Q: The target is a protein-glutamine glutaminase from Massilia, an enzyme that converts glutamine side chains in proteins to glutamate; the chain shown may be one domain of it. The binder is a nanobody of 122 residues. Numbering is sequential along each chain.
Target sequence: MNTHSMNHTSHVLTGQMQIGQGEQVLTALLGSCVGIGIIWRKQRRCGLAHCFLPEGIETGEDSARYVSAAVPRLLAAMGVRREQYDEVDVVIAGGARMLNLRTHDGAVGARNIAAARSQISLRGLQVAFQDVGGSQGRRLSIDCDRQTFSVVRIQSAQREQMVAA
Starting design: QVQLVESGGGVVQAGGSLRLSCAASGSISSIYRMAWYRQAPGNVRRLVAAIRTGNGRTNYEDSVRGRFTISRDNAENTVSLQMNSLKPEDTAIYYCNVASLIVTQNASEESWGQGTQVTVSS
What does the binding site look like?

A: It mixes charged and greasy surface. The target's Arg41 and Lys42 lie near its acidic Asp86, Glu87 and Asp89, while Phe129, Phe149 and Val151 offer hydrophobic patches on strands. In the starting design, the binder's CDR1 and CDR2 mostly meet the charged part, and CDR3 runs along the strands, sharing backbone H-bonds with target Phe149 and Val151. All of this, including every verdict on binding below, is inferred from computed structures; nothing has been measured. Each mutant is compared with the parent, the leading design at that point, and replaces it only if predicted to be better.

Q: Start with N106L. Binder Asn106, in CDR3, touches target Phe129 and Val151, H-bonds to Asp131 and shares a backbone H-bond with Val151. What does leucine do?

A: The mutant comes out ahead in the prediction and becomes the parent. Leu106 gives up the H-bond to target Asp131 but keeps the other contacts and adds Arg153. A greasy side chain probably suits Phe129 and Val151 better than a polar one.

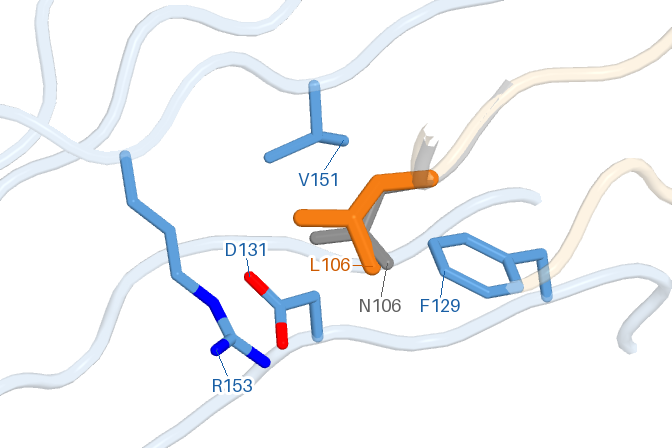
N106L, with the old side chain in gray, the new one in orange and target residues Phe129, Asp131, Val151 and Arg153 in blue. Only one of the repeated predictions is pictured each time, with dashes for its possible hydrogen bonds; the discussion ignores those that don't recur across predictions.

Q: Next, four mutations together: N55D in CDR2, with Q105A, S108G and E109Q in CDR3. Binder Ser108 H-bonds to target Phe149 through both side chain and backbone. The other three only graze the target, at Gln126, Val151 and Thr148 respectively.

A: This mutant is a poorer predicted binder, so the parent stays. Gly108 keeps the backbone pairing with target Phe149 and gains a backbone H-bond to Thr148, but the serine side chain's H-bond is gone. That loss may contribute, though with four mutations at once none can be blamed alone.

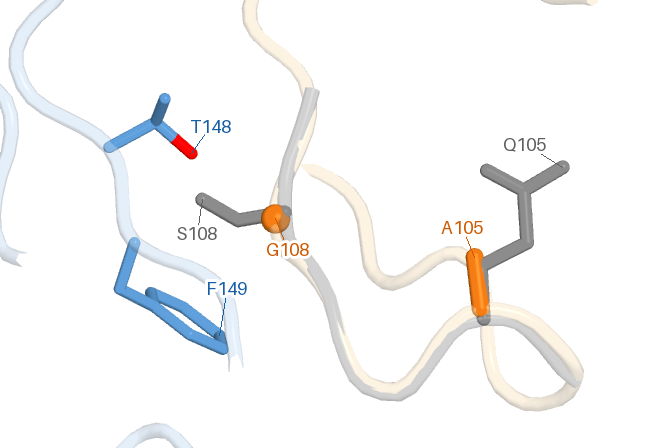
S108G and Q105A, with target residues Thr148 and Phe149.

Q: What about A99W? Binder Ala99, in CDR3, has only slight contact with target Arg41.

A: Predicted binding is essentially unchanged, and the parent stays. Trp99 lies against target Arg41, Ala128 and Phe149, and its side chain H-bonds to the backbone of Gln147. Meanwhile, binder Tyr32 switches its H-bond from Arg41 to Asp89, and binder Leu101 loses touch with Phe129. Gains and losses may roughly cancel.

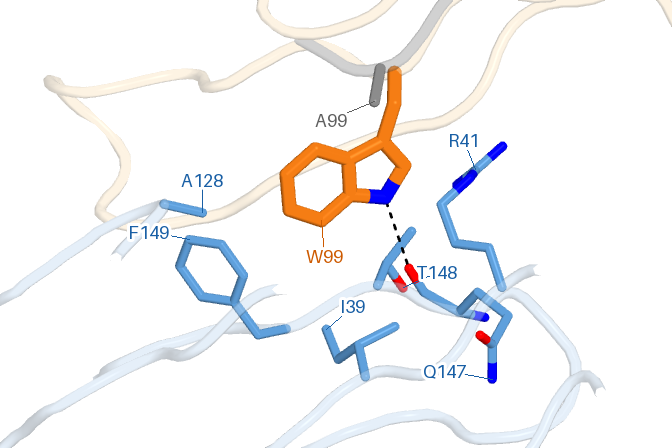
A99W, with target residues Ile39, Arg41, Ala128, Gln147, Thr148 and Phe149.

Q: And A107L? Binder Ala107, also in CDR3, rests against target Ser150.

A: It is predicted to impair binding severely, and the parent is kept. The model gives no reliable placement for this mutant, so there are no new contacts to read. Leucine may simply be too bulky beside Ser150.

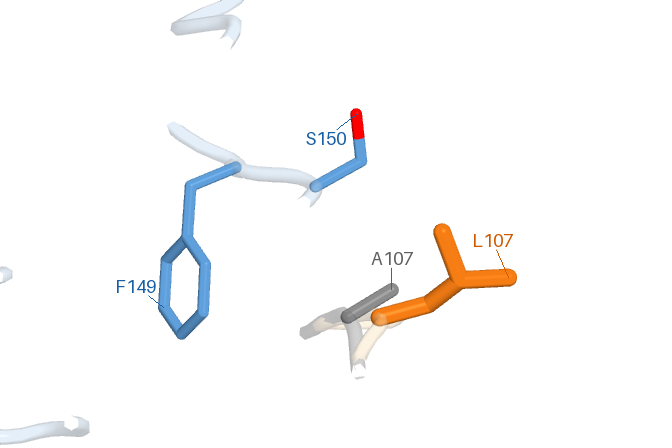
A107L, with target residues Phe149 and Ser150.

Q: Back to position 106, with L106Y. The parent's Leu106 touches target Phe129, Val151 and Arg153 and keeps the backbone H-bond with Val151.

A: Tyrosine is computed to be unfavorable here, and leucine remains in the parent. Yet Tyr106 retains every one of those contacts and adds target Asp131. The contacts do not explain the result.

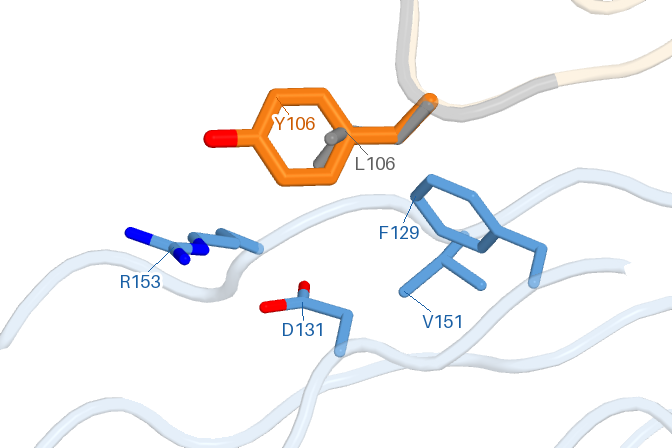
L106Y, with target residues Phe129, Asp131, Val151 and Arg153.

Q: Consider R33K in CDR1. Binder Arg33 lies against target Arg41, although both are positively charged.

A: The two are predicted to bind about equally well, so the parent is unchanged. Lys33 is still near target Arg41 but forms a salt bridge with Asp89, and binder Glu110 now pairs with target Arg44. Lysine keeps the positive charge, which may be why so little changes.

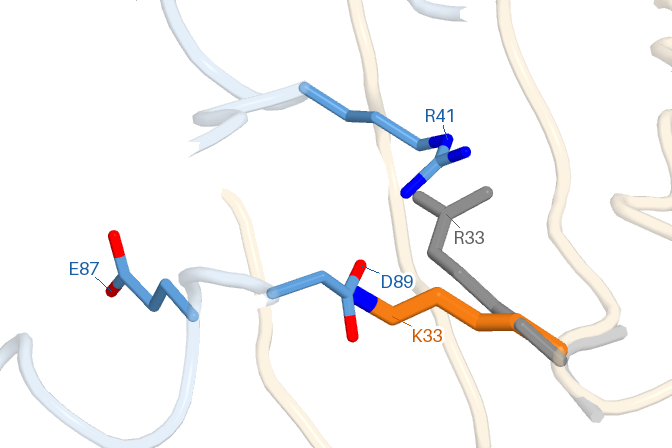
R33K, with target residues Arg41, Glu87 and Asp89.

Q: Now Y32N. Binder Tyr32, in CDR1, H-bonds to target Arg41 and rests on Ala128.

A: This is expected to be a much weaker binder, and the parent stands. No dependable arrangement is predicted, so the new contacts are unknown. Asparagine is polar but has no aromatic ring, and losing the ring may matter.

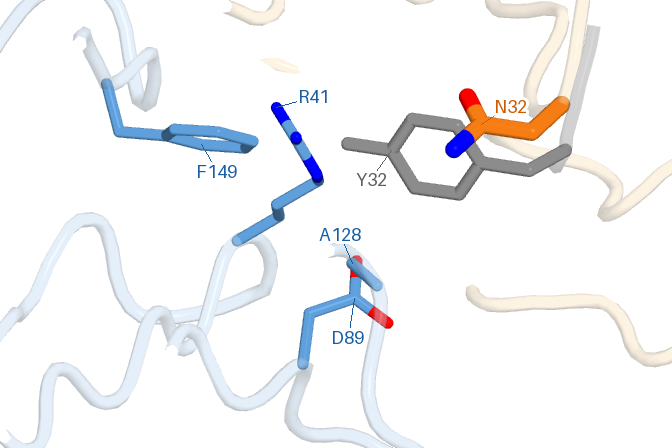
Y32N, with target residues Arg41, Asp89, Ala128 and Phe149.

Q: Does Q105F change anything? Binder Gln105, in CDR3, just brushes target Val151.

A: The mutant comes out behind in the prediction and is not carried forward. Phe105 also does no more than brush Val151. A large greasy side chain with so little target to cover is probably left exposed to water.

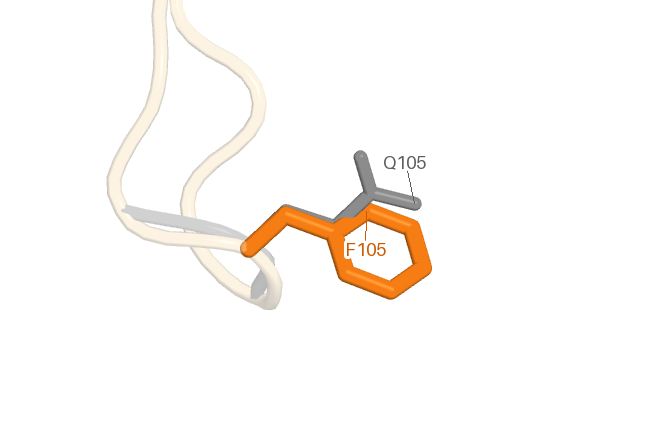
Q105F, where no target residue is close enough to be drawn.

Q: Take N55L in CDR2. Binder Asn55 has a light contact with target Gln126.

A: It is predicted to impair binding, and asparagine stays. Leu55 has no steady contact with the target. Nearby, binder Arg52 loses its H-bond to the backbone of target Val88, and binder Leu47 and Tyr60 both lose their contacts with Lys42. Leucine cannot H-bond as asparagine can, which may suit it poorly to a spot beside polar Gln126.

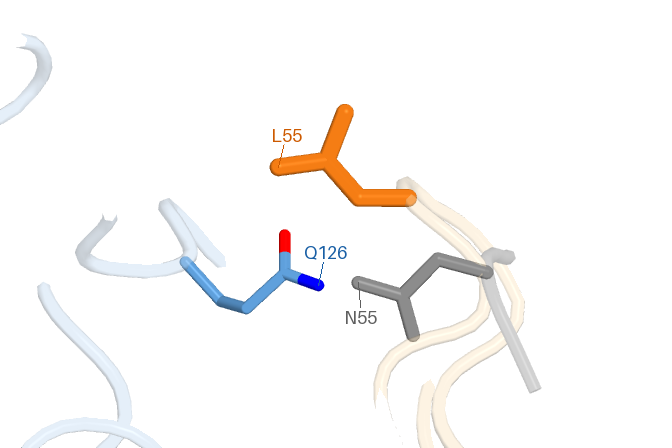
N55L, with target residue Gln126.

Q: How about R57K, also in CDR2? Binder Arg57 forms a salt bridge with target Asp86.

A: There is no real difference in predicted binding, so the parent remains. Lys57 makes no steady contact, and the salt bridge disappears. That bridge therefore seems to add little to the prediction.

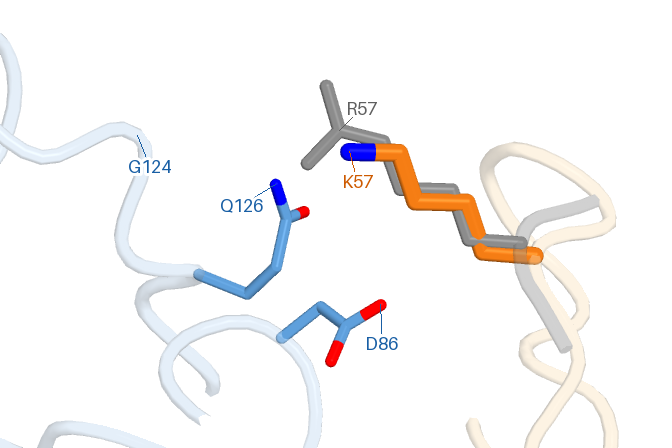
R57K, with target residues Asp86, Gly124 and Gln126.

Q: Then R52Y, N55Q and R57S in CDR2 together with A107L in CDR3. Binder Arg52 forms a salt bridge with target Asp89, H-bonds to the backbone of Asp86 and Val88, and touches Gln126. The other three contact Gln126, Asp86 and Ser150, as before.

A: The combination is computed to be highly unfavorable, and the parent is retained. Again the model finds no trustworthy arrangement. A107L alone has the same effect, so it could account for the whole result; the CDR2 mutations cannot be judged from this mutant.

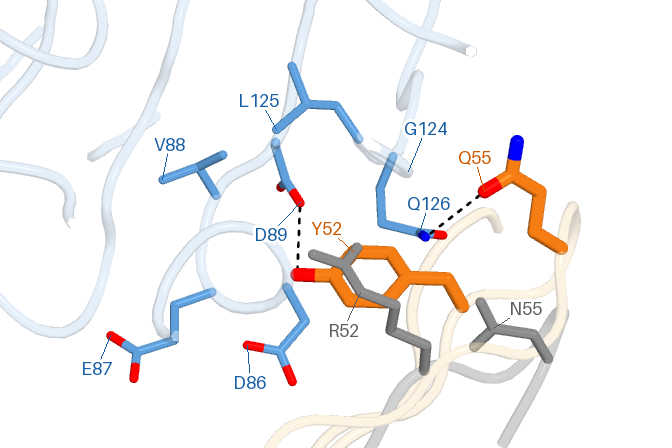
R52Y and N55Q, with target residues Asp86, Glu87, Val88, Asp89, Gly124, Leu125 and Gln126.

Q: Returning to binder Tyr32, with its H-bond to target Arg41 and its contact with Ala128: what of Y32W?

A: Tryptophan is a far poorer predicted binder, and tyrosine is kept. Here too, no contacts can be read with confidence. Tryptophan has an aromatic ring but lacks tyrosine's hydroxyl, while asparagine lacks the ring, so the site may need both features.

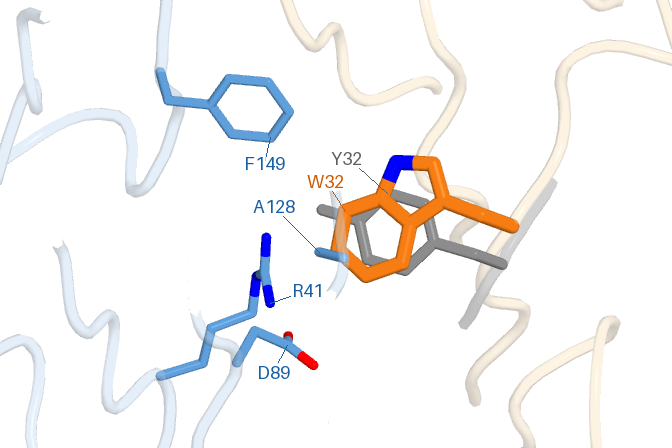
Y32W, with target residues Arg41, Asp89, Ala128 and Phe149.

Q: And A107H, at the alanine that rests against target Ser150?

A: It is expected to be a weaker binder, though the drop is smaller than with leucine, and the parent stays. His107 still sits against Ser150. Its extra size is the likely problem, in line with the leucine result.

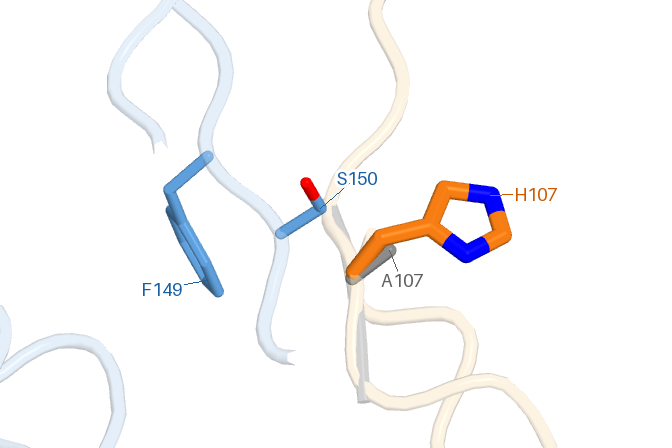
A107H, with target residues Phe149 and Ser150.

Q: Another set of four, all in CDR3: L101I, L106R, A107S and E110T. Binder Leu101 touches target Phe129 and Phe149, Leu106 lies along Phe129, Val151 and Arg153, Ala107 meets Ser150, and Glu110 forms a salt bridge with Arg41.

A: Together they are predicted to improve binding, and all four enter the parent. Ile101 and Ser107 keep the old contacts. Arg106 does too, and adds a salt bridge with target Asp131 despite lying near the like-charged Arg153. Thr110 gives up the bridge to Arg41. The new bridge to Asp131 may help, but the gain cannot be assigned to any one mutation.

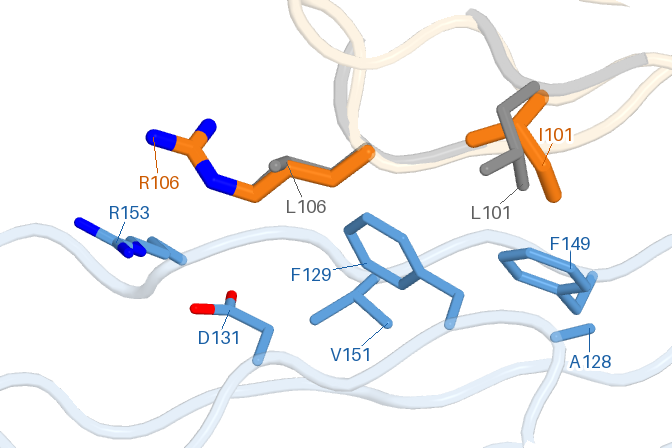
L106R and L101I, with target residues Ala128, Phe129, Asp131, Phe149, Val151 and Arg153.

Q: In this new parent, binder Ala99 still has little contact beyond a touch on target Arg41. What does A99Y do?

A: The mutant is a better predicted binder and becomes the parent. Tyr99 reaches target Arg41, Gln147 and Thr148, and its side chain H-bonds to the backbone of Gln147. Binder Tyr32 moves its H-bond from Arg41 to Asp89, while binder Arg57 loses its salt bridge with Asp86. An aromatic side chain that can also H-bond probably uses this spot better than small alanine.

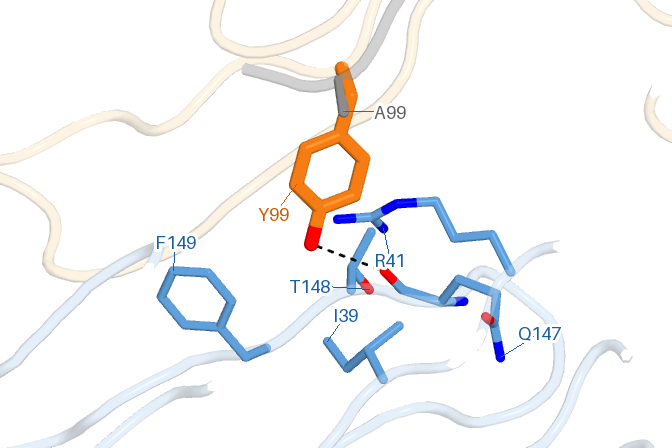
A99Y, with target residues Ile39, Arg41, Gln147, Thr148 and Phe149.

Q: Would Y99N keep those contacts with target Arg41, Gln147 and Thr148?

A: Only in part, and it comes out behind in the prediction, so Tyr99 stays. Asn99 still touches Arg41 but loses Gln147 and Thr148, and binder Tyr32 returns to H-bonding with Arg41. Asparagine is smaller and has no ring, which likely explains the lost contact.

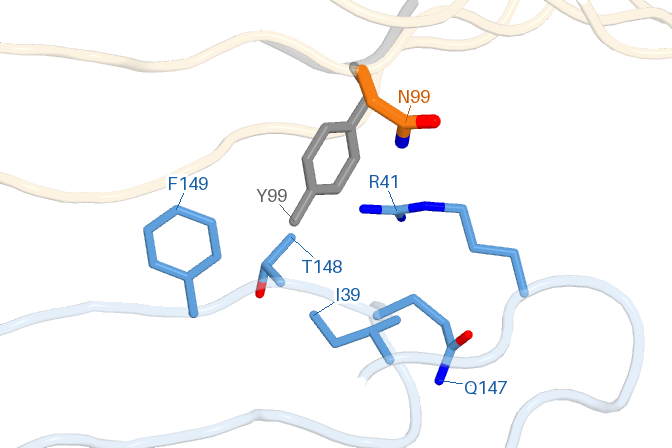
Y99N, with target residues Ile39, Arg41, Gln147, Thr148 and Phe149.

Q: What about R52Y on its own? Binder Arg52 still has its salt bridge with target Asp89, its H-bonds to the backbone of Asp86 and Val88, and its contact with Gln126.

A: It is predicted to bind about as well as the parent, which therefore stays. Tyr52 H-bonds to target Asp89, and binder Arg57 now forms a salt bridge with Asp89 and H-bonds to the backbone of Asp86. Arg57 may be making up for the lost arginine.

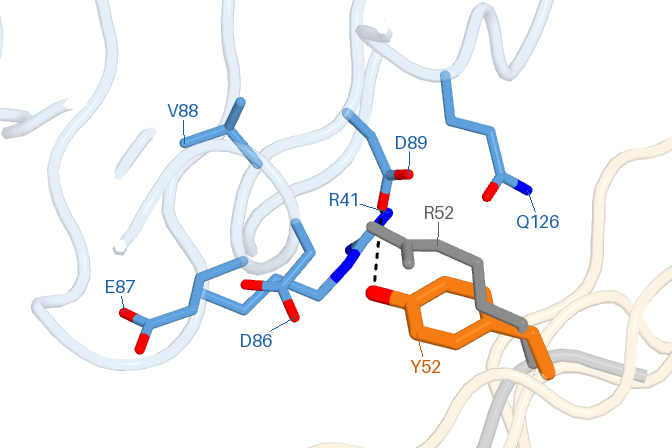
R52Y, with target residues Arg41, Asp86, Glu87, Val88, Asp89 and Gln126.

Q: Which design leads at the end?

A: The parent carrying A99Y, L101I, N106R, A107S and E110T relative to the start. It is predicted to bind far better than the starting design.
Final design: QVQLVESGGGVVQAGGSLRLSCAASGSISSIYRMAWYRQAPGNVRRLVAAIRTGNGRTNYEDSVRGRFTISRDNAENTVSLQMNSLKPEDTAIYYCNVYSIIVTQRSSETSWGQGTQVTVSS

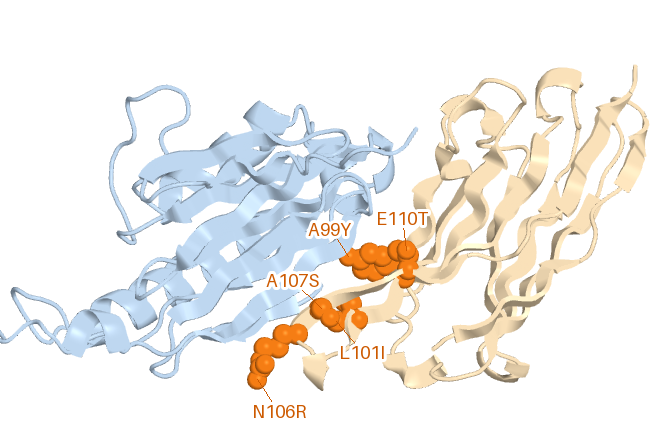
The whole final complex, with the target in pale blue, the binder in pale orange and the side chains that differ from the start as orange spheres.

Q: So what does this target want from a binder?

A: The predictions favor a CDR3 that lies along the target's Phe149 to Val151 strand. At position 107, beside Ser150, they favor a small residue: alanine works, serine is accepted within a winning set, and histidine and especially leucine are to be avoided. Position 106 should cover Phe129 and Val151. Leucine beats asparagine and tyrosine there, and arginine, which can also pair with Asp131, does well, though only seen alongside other changes. Position 99 favors tyrosine over alanine or asparagine, in contact with Arg41, Gln147 and Thr148; tryptophan brought no gain in an earlier parent.

In CDR1, Tyr32 looks essential, as both replacements are predicted to be very harmful. In CDR2, Asn55 is best left alone, with leucine the clearest thing to avoid. Positions 33, 52 and 57 are more forgiving: lysine at 33 or 57, or tyrosine at 52, changes little. Finally, a bulky greasy residue at 105, where there is little target to cover, is predicted to cost binding.